A helical glutamate stood out in the binding site of the target, a glycoside hydrolase family 19 protein from Kribbella. Set beside a largely nonpolar surface, it formed hydrogen bonds with both a loop and a tyrosine of the starting design, a 76-residue minibinder. All structures and effects on binding described here were computed rather than measured.

Target sequence: MFGARVRRPELVAVGLPGLLAAMEQGQINTPRRVAAFLATLSHESYHEYNIREIGDTRTYGGRGYIQLTGVYNYTEAGEDLGVDLIADPDAAMSLQWSARIAVWYWTVARPRCNEYADTLQFGKICAAIGYPLGNGSEDTRRTDSFKSALRYLTGAVPDGITINRK

Starting binder sequence: DIEELEEKKEEVKNSNLSDKEKGKKMLNILRELIKAMKSKGMKGFNTYKKLVKFFRKYLAHKFLKDPKEAEEWIKQ

Structure prediction before any mutation:
């Protein structure tokens, strides 16, 4: 499924209970939604709750499952979730908050991701969360991860998966 | 429940146990996670259970290098 993307399986295991609880709250609870969300996370953070972007010394640099970046995102996530991420940005990669922030981003900051998963528009998910200007090889790798997860969860890869961002 | 499992995970993370012992404790925590998700009636339970079972199998083979021992732990 995501074997090549799993570097630290102990960290994945530690974070999994909180991740699944957050996913249930965000209605990321069908095979298509789960596959799309986890494929995206594997390419953002290797499914590790506590990852920090390498070499990033910015106060509000990429942290956690979804690599939350930027003072605006830290402010909005913190306000919506009830945690002061501006005063404590490292909370964004904590066991307590990393998964909830990732699901917040998927459902609030980028509110159509579940819809795109349901309709197999994976390229639109890449546009919503991935590189802003597009990166064909990265989009292909993420889509391959999505297909692999769907095959595992449902036994087949459905027709109609799209990778175009438009 | 899920909060209790998170507390147990943090305890294992911070311990000085060997990799094999940490792996066995993780496998048990993941088994209890399946039970907790079912008890809470999660709508995603069937999908999440498949993920947890896959990862339990992965962890068993990674940490319990004897294939027969790994398969025995998975059945628990």
């Amino acid at each position: 499924m995501f074997g090549a993307r799993v570097r630290r399986p102990e960290l994945v295991a530690v974070g999994l209970p909180g991740l699944l609880a957050a996913m249930e709250q965000g209605q990321i609870n069908t095979p298509r939604r789960v596959a799309a969300f986890l494929a995206t996370l594997s390419h953002e953070s290797y499914h590790e709750y506590n990852i920090r972007e390498i070499g990033d010394t910015r106060t509000y640099g990429g942290r956690g499952y979804i690599q939350l970046t930027g003072v605006y995102n830290y402010t909005e996530a913190g306000e919506d979730l009830g945690v002061d991420l501006i005063a404590d940005p490292d909370a964004a990669m904590s066991l307590q908050w990393s998964a909830r922030i990732a699901v917040w981003y998927w459902t609030v900051a980028r509110p159509r991701c579940n819809e795109y998963a349901d309709t197999l528009q994976f390229g639109k998910i890449c546009a919503a969360i991935g590189y802003p200007l597009g990166n064909g090889s990265e989009d292909t790798r993420r889509t391959d991860s999505f297909k692999s997860a769907l095959r595992y969860l449902t036994g087949a890869v459905p027709d109609g998966i799209t990778i175009n961002r438009k | 429940d899920i909060e209790e499992l998170e507390e147990k995970k943090e305890e294992v993370k911070n311990s000085n146990l060997s990799d094999k012992e940490k792996g066995k404790k993780m496998l048990n925590i993941l088994r209890e996670l399946i039970k907790a998700m079912k008890s809470k009636g999660m709508k995603g339970f069937n999908t999440y259970k498949k993920l947890v079972k896959f990862f339990r199998k992965y962890l068993a083979h990674k940490f319990l290098k004897d294939p027969k021992e790994a398969e025995e732990w998975i059945k628990q």

The binder's first helix lay against target V14, P17 and G18, and its second against target P17 and L20. The following loop met the glutamate, E24, and the third helix ran past target L153 and Y152 to P9. Each trial mutated the best binder so far, termed the template, and was compared with it.

The M37->I and Y48->L variant, built from the starting design, was predicted to be a far weaker binder. Binder M37, in helix 2, had rested on target L20. Binder Y48, in helix 3, had lain among target L20, M23, E24, N29 and V34, hydrogen bonding to the E24 side chain and the backbones of E24 and I28. The variant could not be placed reliably, so its contacts were unknown. Leucine lacks tyrosine's reach and hydroxyl, a plausible cause, although the mutations were not separated.

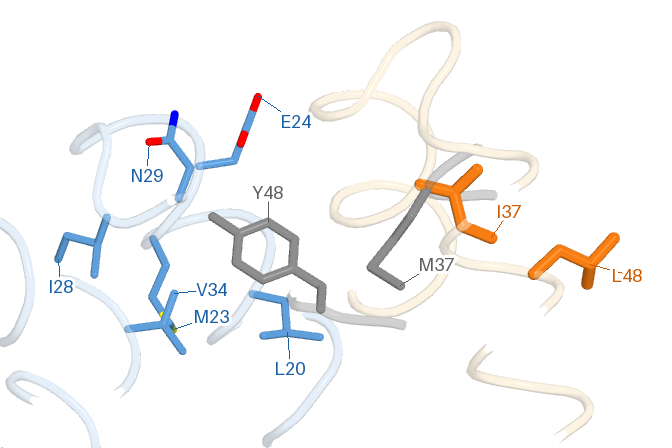
Y48->L and M37->I laid onto the earlier design's pose near target L20, M23, E24, I28, N29 and V34, with old side chains gray, new ones orange and target residues blue. Throughout, dashed lines are the polar contacts of just the one model drawn; the text goes by what most predictions agree on, which may be fewer bonds.

Carrying E6->S and E10->L in helix 1, the modelled complex appeared more stable, and this variant became the template. Binder S6 kept the hydrogen bond to the backbone of target G18, added one to that of V14, and fitted against P17 and L95. Binder E10 had only grazed target L95, whereas leucine covered both V14 and L95. Removing charges from this nonpolar patch probably helped, even though binder K13 lost its hydrogen bond to target Y49.

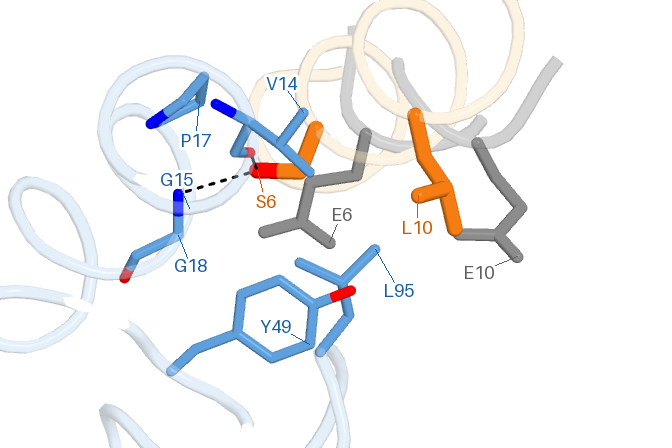
E6->S and E10->L beside target V14, P17, G18, Y49 and L95.

After S6->M and Y48->K, the predicted affinity was far lower. Methionine touched target P17, G18 and L95 but could not reproduce serine's hydrogen bonds. Lysine formed a salt bridge with target E24 and still reached L20, yet gave up the rest of the tyrosine's pocket. The new charge pair apparently could not repay the combined losses.

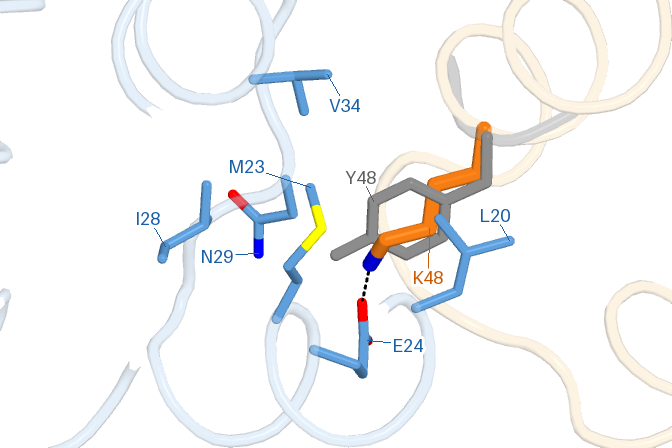
Y48->K among target L20, M23, E24, I28, N29 and V34.

L10->V with K53->R was expected to leave the complex essentially unchanged, and neither mutation was kept. The shorter valine largely withdrew from target V14 and L95. In helix 3, binder K53 had scarcely reached target Y152, and arginine found no lasting partner. Close packing at binder position 10 therefore seemed dispensable.

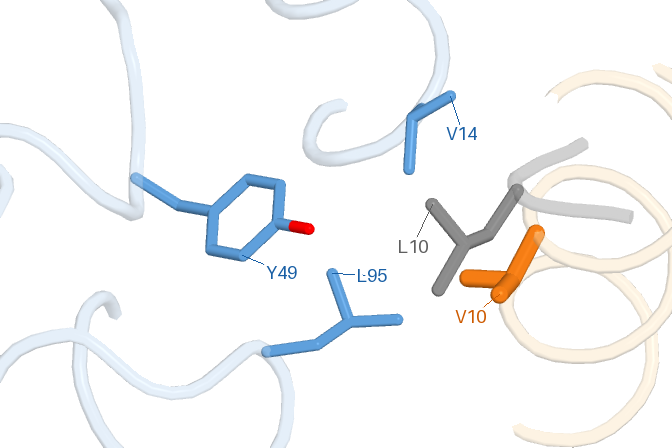
L10->V near target V14, Y49 and L95.

Built from the same template, the V52->I variant was computed to be the weaker binder. This helix 3 valine had only skirted target L16 and L20, and isoleucine made firmer contact with L20. Elsewhere, binder K9 gained a hydrogen bond to the backbone of target A13, but binder S6 lost its bond to target V14 and binder Y48 parted from target I28. The extra bulk may have disturbed the seating of the helices.

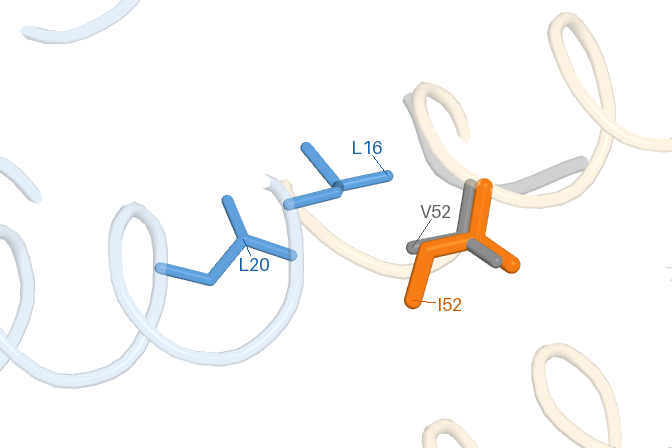
V52->I beside target L16 and L20.

With L5->Y, the modelled complex appeared about as stable as that of the template, which was retained. Leucine and tyrosine both leaned on target P17 from helix 1. The ring found no further partner, and new contacts nearby, including binder I2 against target A21, brought no evident benefit.

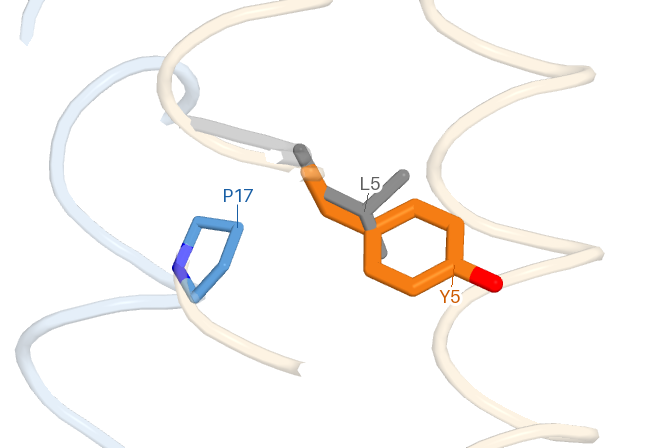
L5->Y beside target P17.

After L51->V and F54->E in helix 3, the predicted affinity was higher, and both mutations were carried forward. Binder L51 had contacted target M1 and L38, and binder F54 target M1 and Y152. Each replacement exchanged M1 for target F2 while keeping its other partner. Binder F55 also reached F2, and binder F63 met target P9. Smaller side chains may have accommodated the target's N-terminus better, but neither mutation could be credited alone.

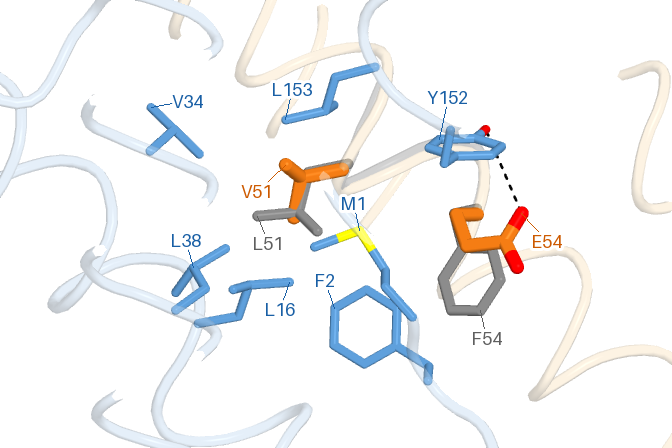
L51->V and F54->E among target M1, F2, L38 and Y152.

K43->H with K50->Y was expected to weaken the complex greatly. Binder position 43, in the loop, bonded to target E24 through its backbone, and histidine preserved that bond. In helix 3, tyrosine kept the backbone hydrogen bond to target Y152 but lost lysine's packing against target L153 and its bond to that residue's backbone. Helix 3 also lost contact with target F2. Position 50 seemed the likelier source of the penalty.

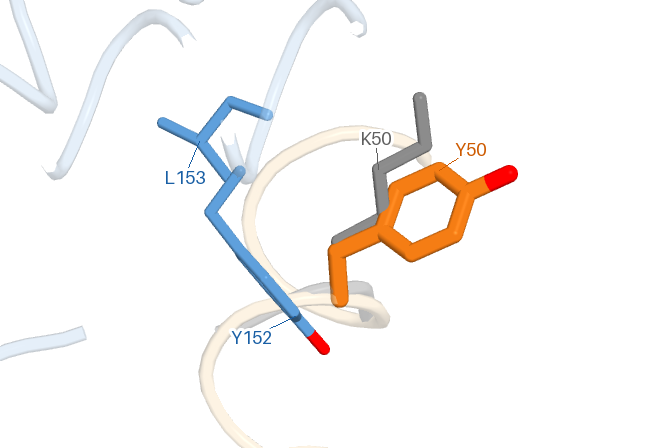
K50->Y beside target Y152 and L153.

The V52->W and F63->Q variant was predicted to bind far more weakly than the template. Despite its size, tryptophan merely brushed target L16, while glutamine, further along helix 3, gave up phenylalanine's contact with target P9. The binder shifted, separating its I2, M42 and Y48 from target P17, A21 and I28, respectively. As with isoleucine, crowding at position 52 was a reasonable inference, though F63->Q may have contributed.

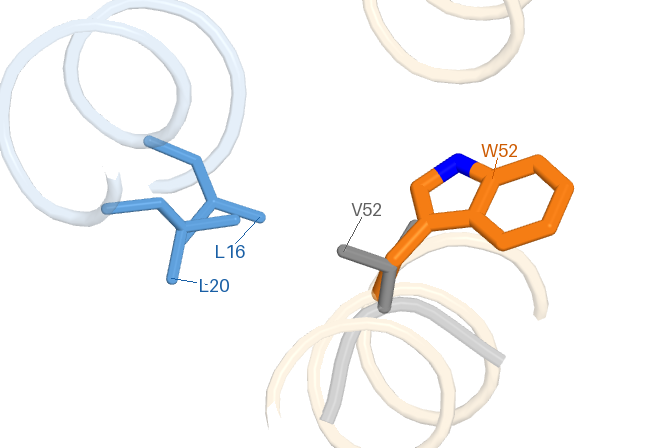
V52->W near target L16 and L20.

Carrying K50->F alone, the modelled complex appeared far less stable. Phenylalanine lay against target Y152 and L153, but the hydrogen bonds to both disappeared, as did helix 3's contacts with target F2. This trial isolated binder position 50 and suggested that nonpolar contact could not replace lysine, whose flexible chain carries a charged donor suited to a backbone carbonyl.

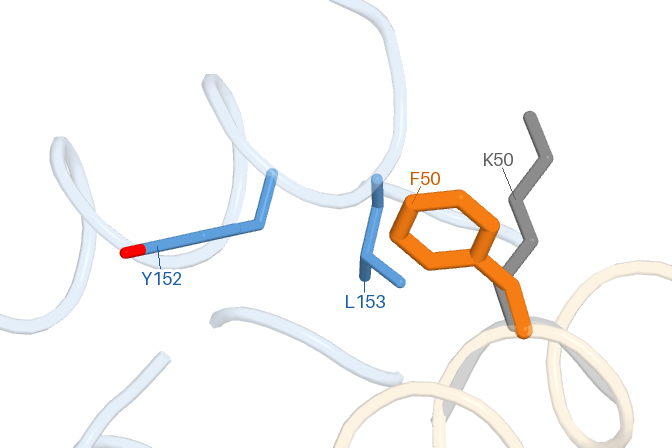
K50->F beside target Y152 and L153.

After Y58->F, the computed affinity was about the same, and the template stood. The helix 3 ring stayed on target V6 and P9 and also reached G3, so the hydroxyl seemed unnecessary. Binder V51, E54 and F55 again lost target F2, this time without a net penalty, which argued against that loss alone explaining the results at position 50.

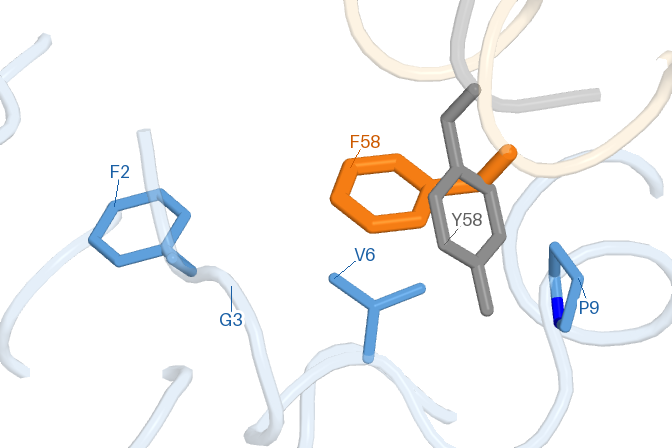
Y58->F near target F2, G3, V6 and P9.

S6->M with K50->Q was expected to weaken the complex severely. Binder S6 touched the target only lightly in this template, and methionine made no persistent contact. Glutamine preserved the packing and hydrogen bond with target L153 but lost the backbone bond to target Y152. Lysine's charge or serine's small size may therefore have mattered, although the contacts did not fully explain so large a decline.

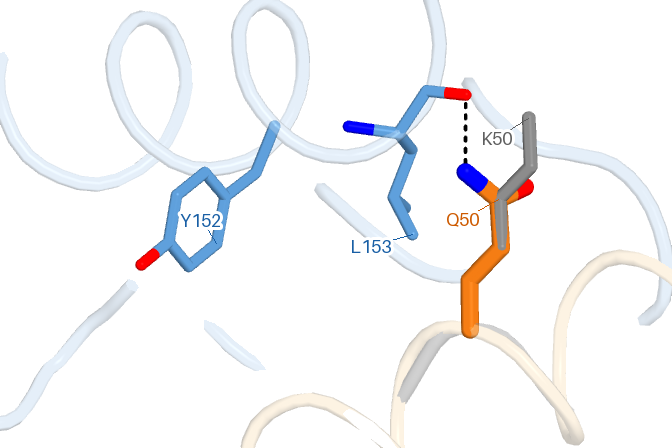
K50->Q beside target Y152 and L153.

The K9->L variant was predicted to be a far stronger binder and became the template. From helix 1, lysine had lain across target A13 and V14, and leucine covered both as well as P17. Binder L5 and S6 regained target P17, and S6 recovered its hydrogen bond to the backbone of target V14, although helix 3 lost some contact with target F2 and P9. Leucine probably suited this nonpolar patch because it could be buried without the cost of desolvating a charge.

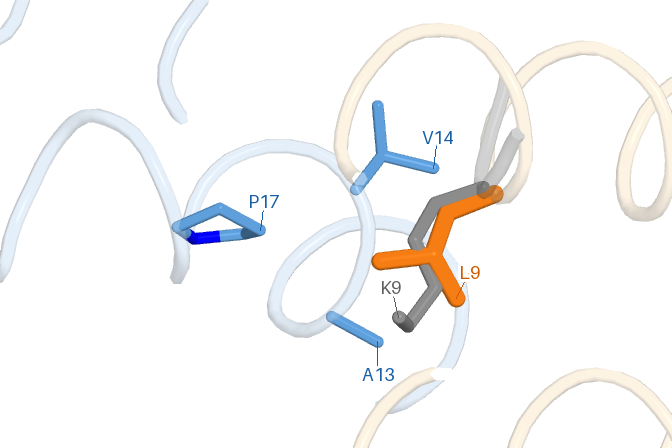
K9->L beside target A13, V14 and P17.

With F55->I and Y58->R in helix 3, the modelled complex appeared about as stable as that of the new template, and the pair was not adopted. Isoleucine retained target F2, V12 and L16, trading V6 and H47 for A13. Arginine kept tyrosine's contacts with target V6 and P9 and its hydrogen bond to the G3 backbone, but not the bond to F2. Aliphatic carbon seemed able to stand in for the rings.

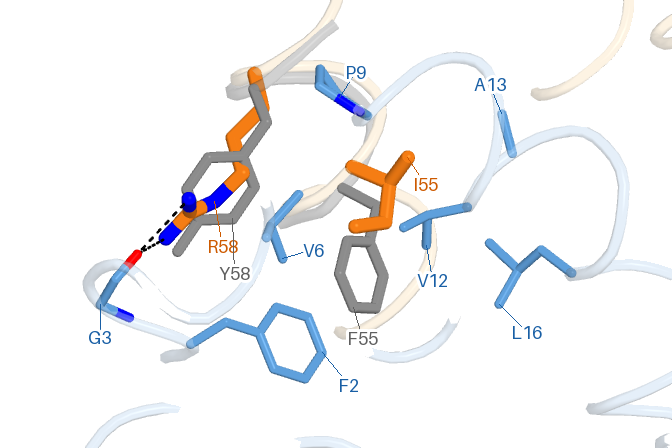
F55->I and Y58->R among target F2, G3, V6, P9, V12, A13 and L16.

After M42->I and Y58->V, the predicted affinity was again little changed, and the template was retained. In the loop, isoleucine kept contact with target E24 but lost A21. Valine reached only target V6, forfeiting tyrosine's hydrogen bonds. New bonds from binder E54 to target Y152 and from binder K62 to target R7 may have compensated.

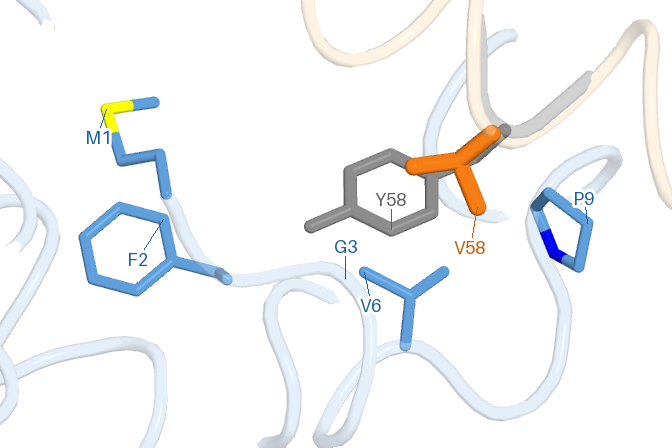
Y58->V near target M1, F2, G3, V6 and P9.

The best design overall carried E6->S, K9->L, E10->L, L51->V and F54->E. Its interface was modelled with confidence, and it was predicted to bind far more strongly than the starting design.

Final binder sequence: DIEELSEKLLEVKNSNLSDKEKGKKMLNILRELIKAMKSKGMKGFNTYKKVVKEFRKYLAHKFLKDPKEAEEWIKQ

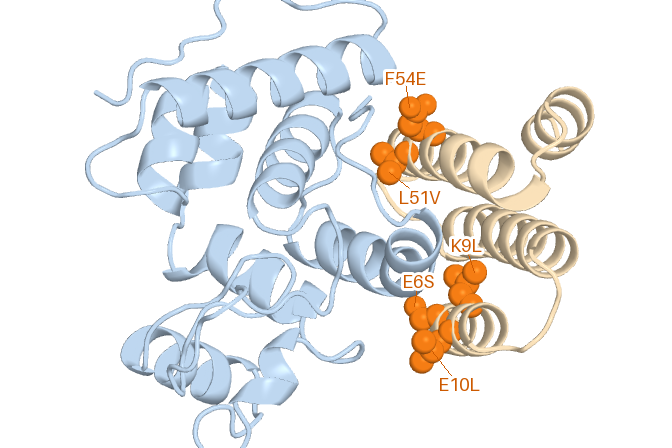
The whole final complex, with the target pale blue, the binder pale orange and the side chains that differ from the start as orange spheres.

Taken together, the predictions favored a binder that covered the target's A13, V14 and P17 with uncharged side chains. Leucine at binder position 9 had the clearest support. A small hydrogen-bonding serine at position 6 was favored, as was the pairing of V51 with E54 near the target's N-terminus, although these were assessed only in combinations. Around this packing, the models favored polar anchors: the binder's loop backbone against target E24, a tyrosine at position 48 bonded to target E24 and I28, and a lysine at position 50 against target Y152 and L153. Of these, only the lysine was tested in isolation.

Binder positions 5, 10, 42, 53, 55 and 58 tolerated the replacements tried. The predictions weighed against added bulk at position 52, a lysine at position 9 and an aromatic ring at position 50, and against every combination that placed methionine at position 6 or removed binder Y48 or K50.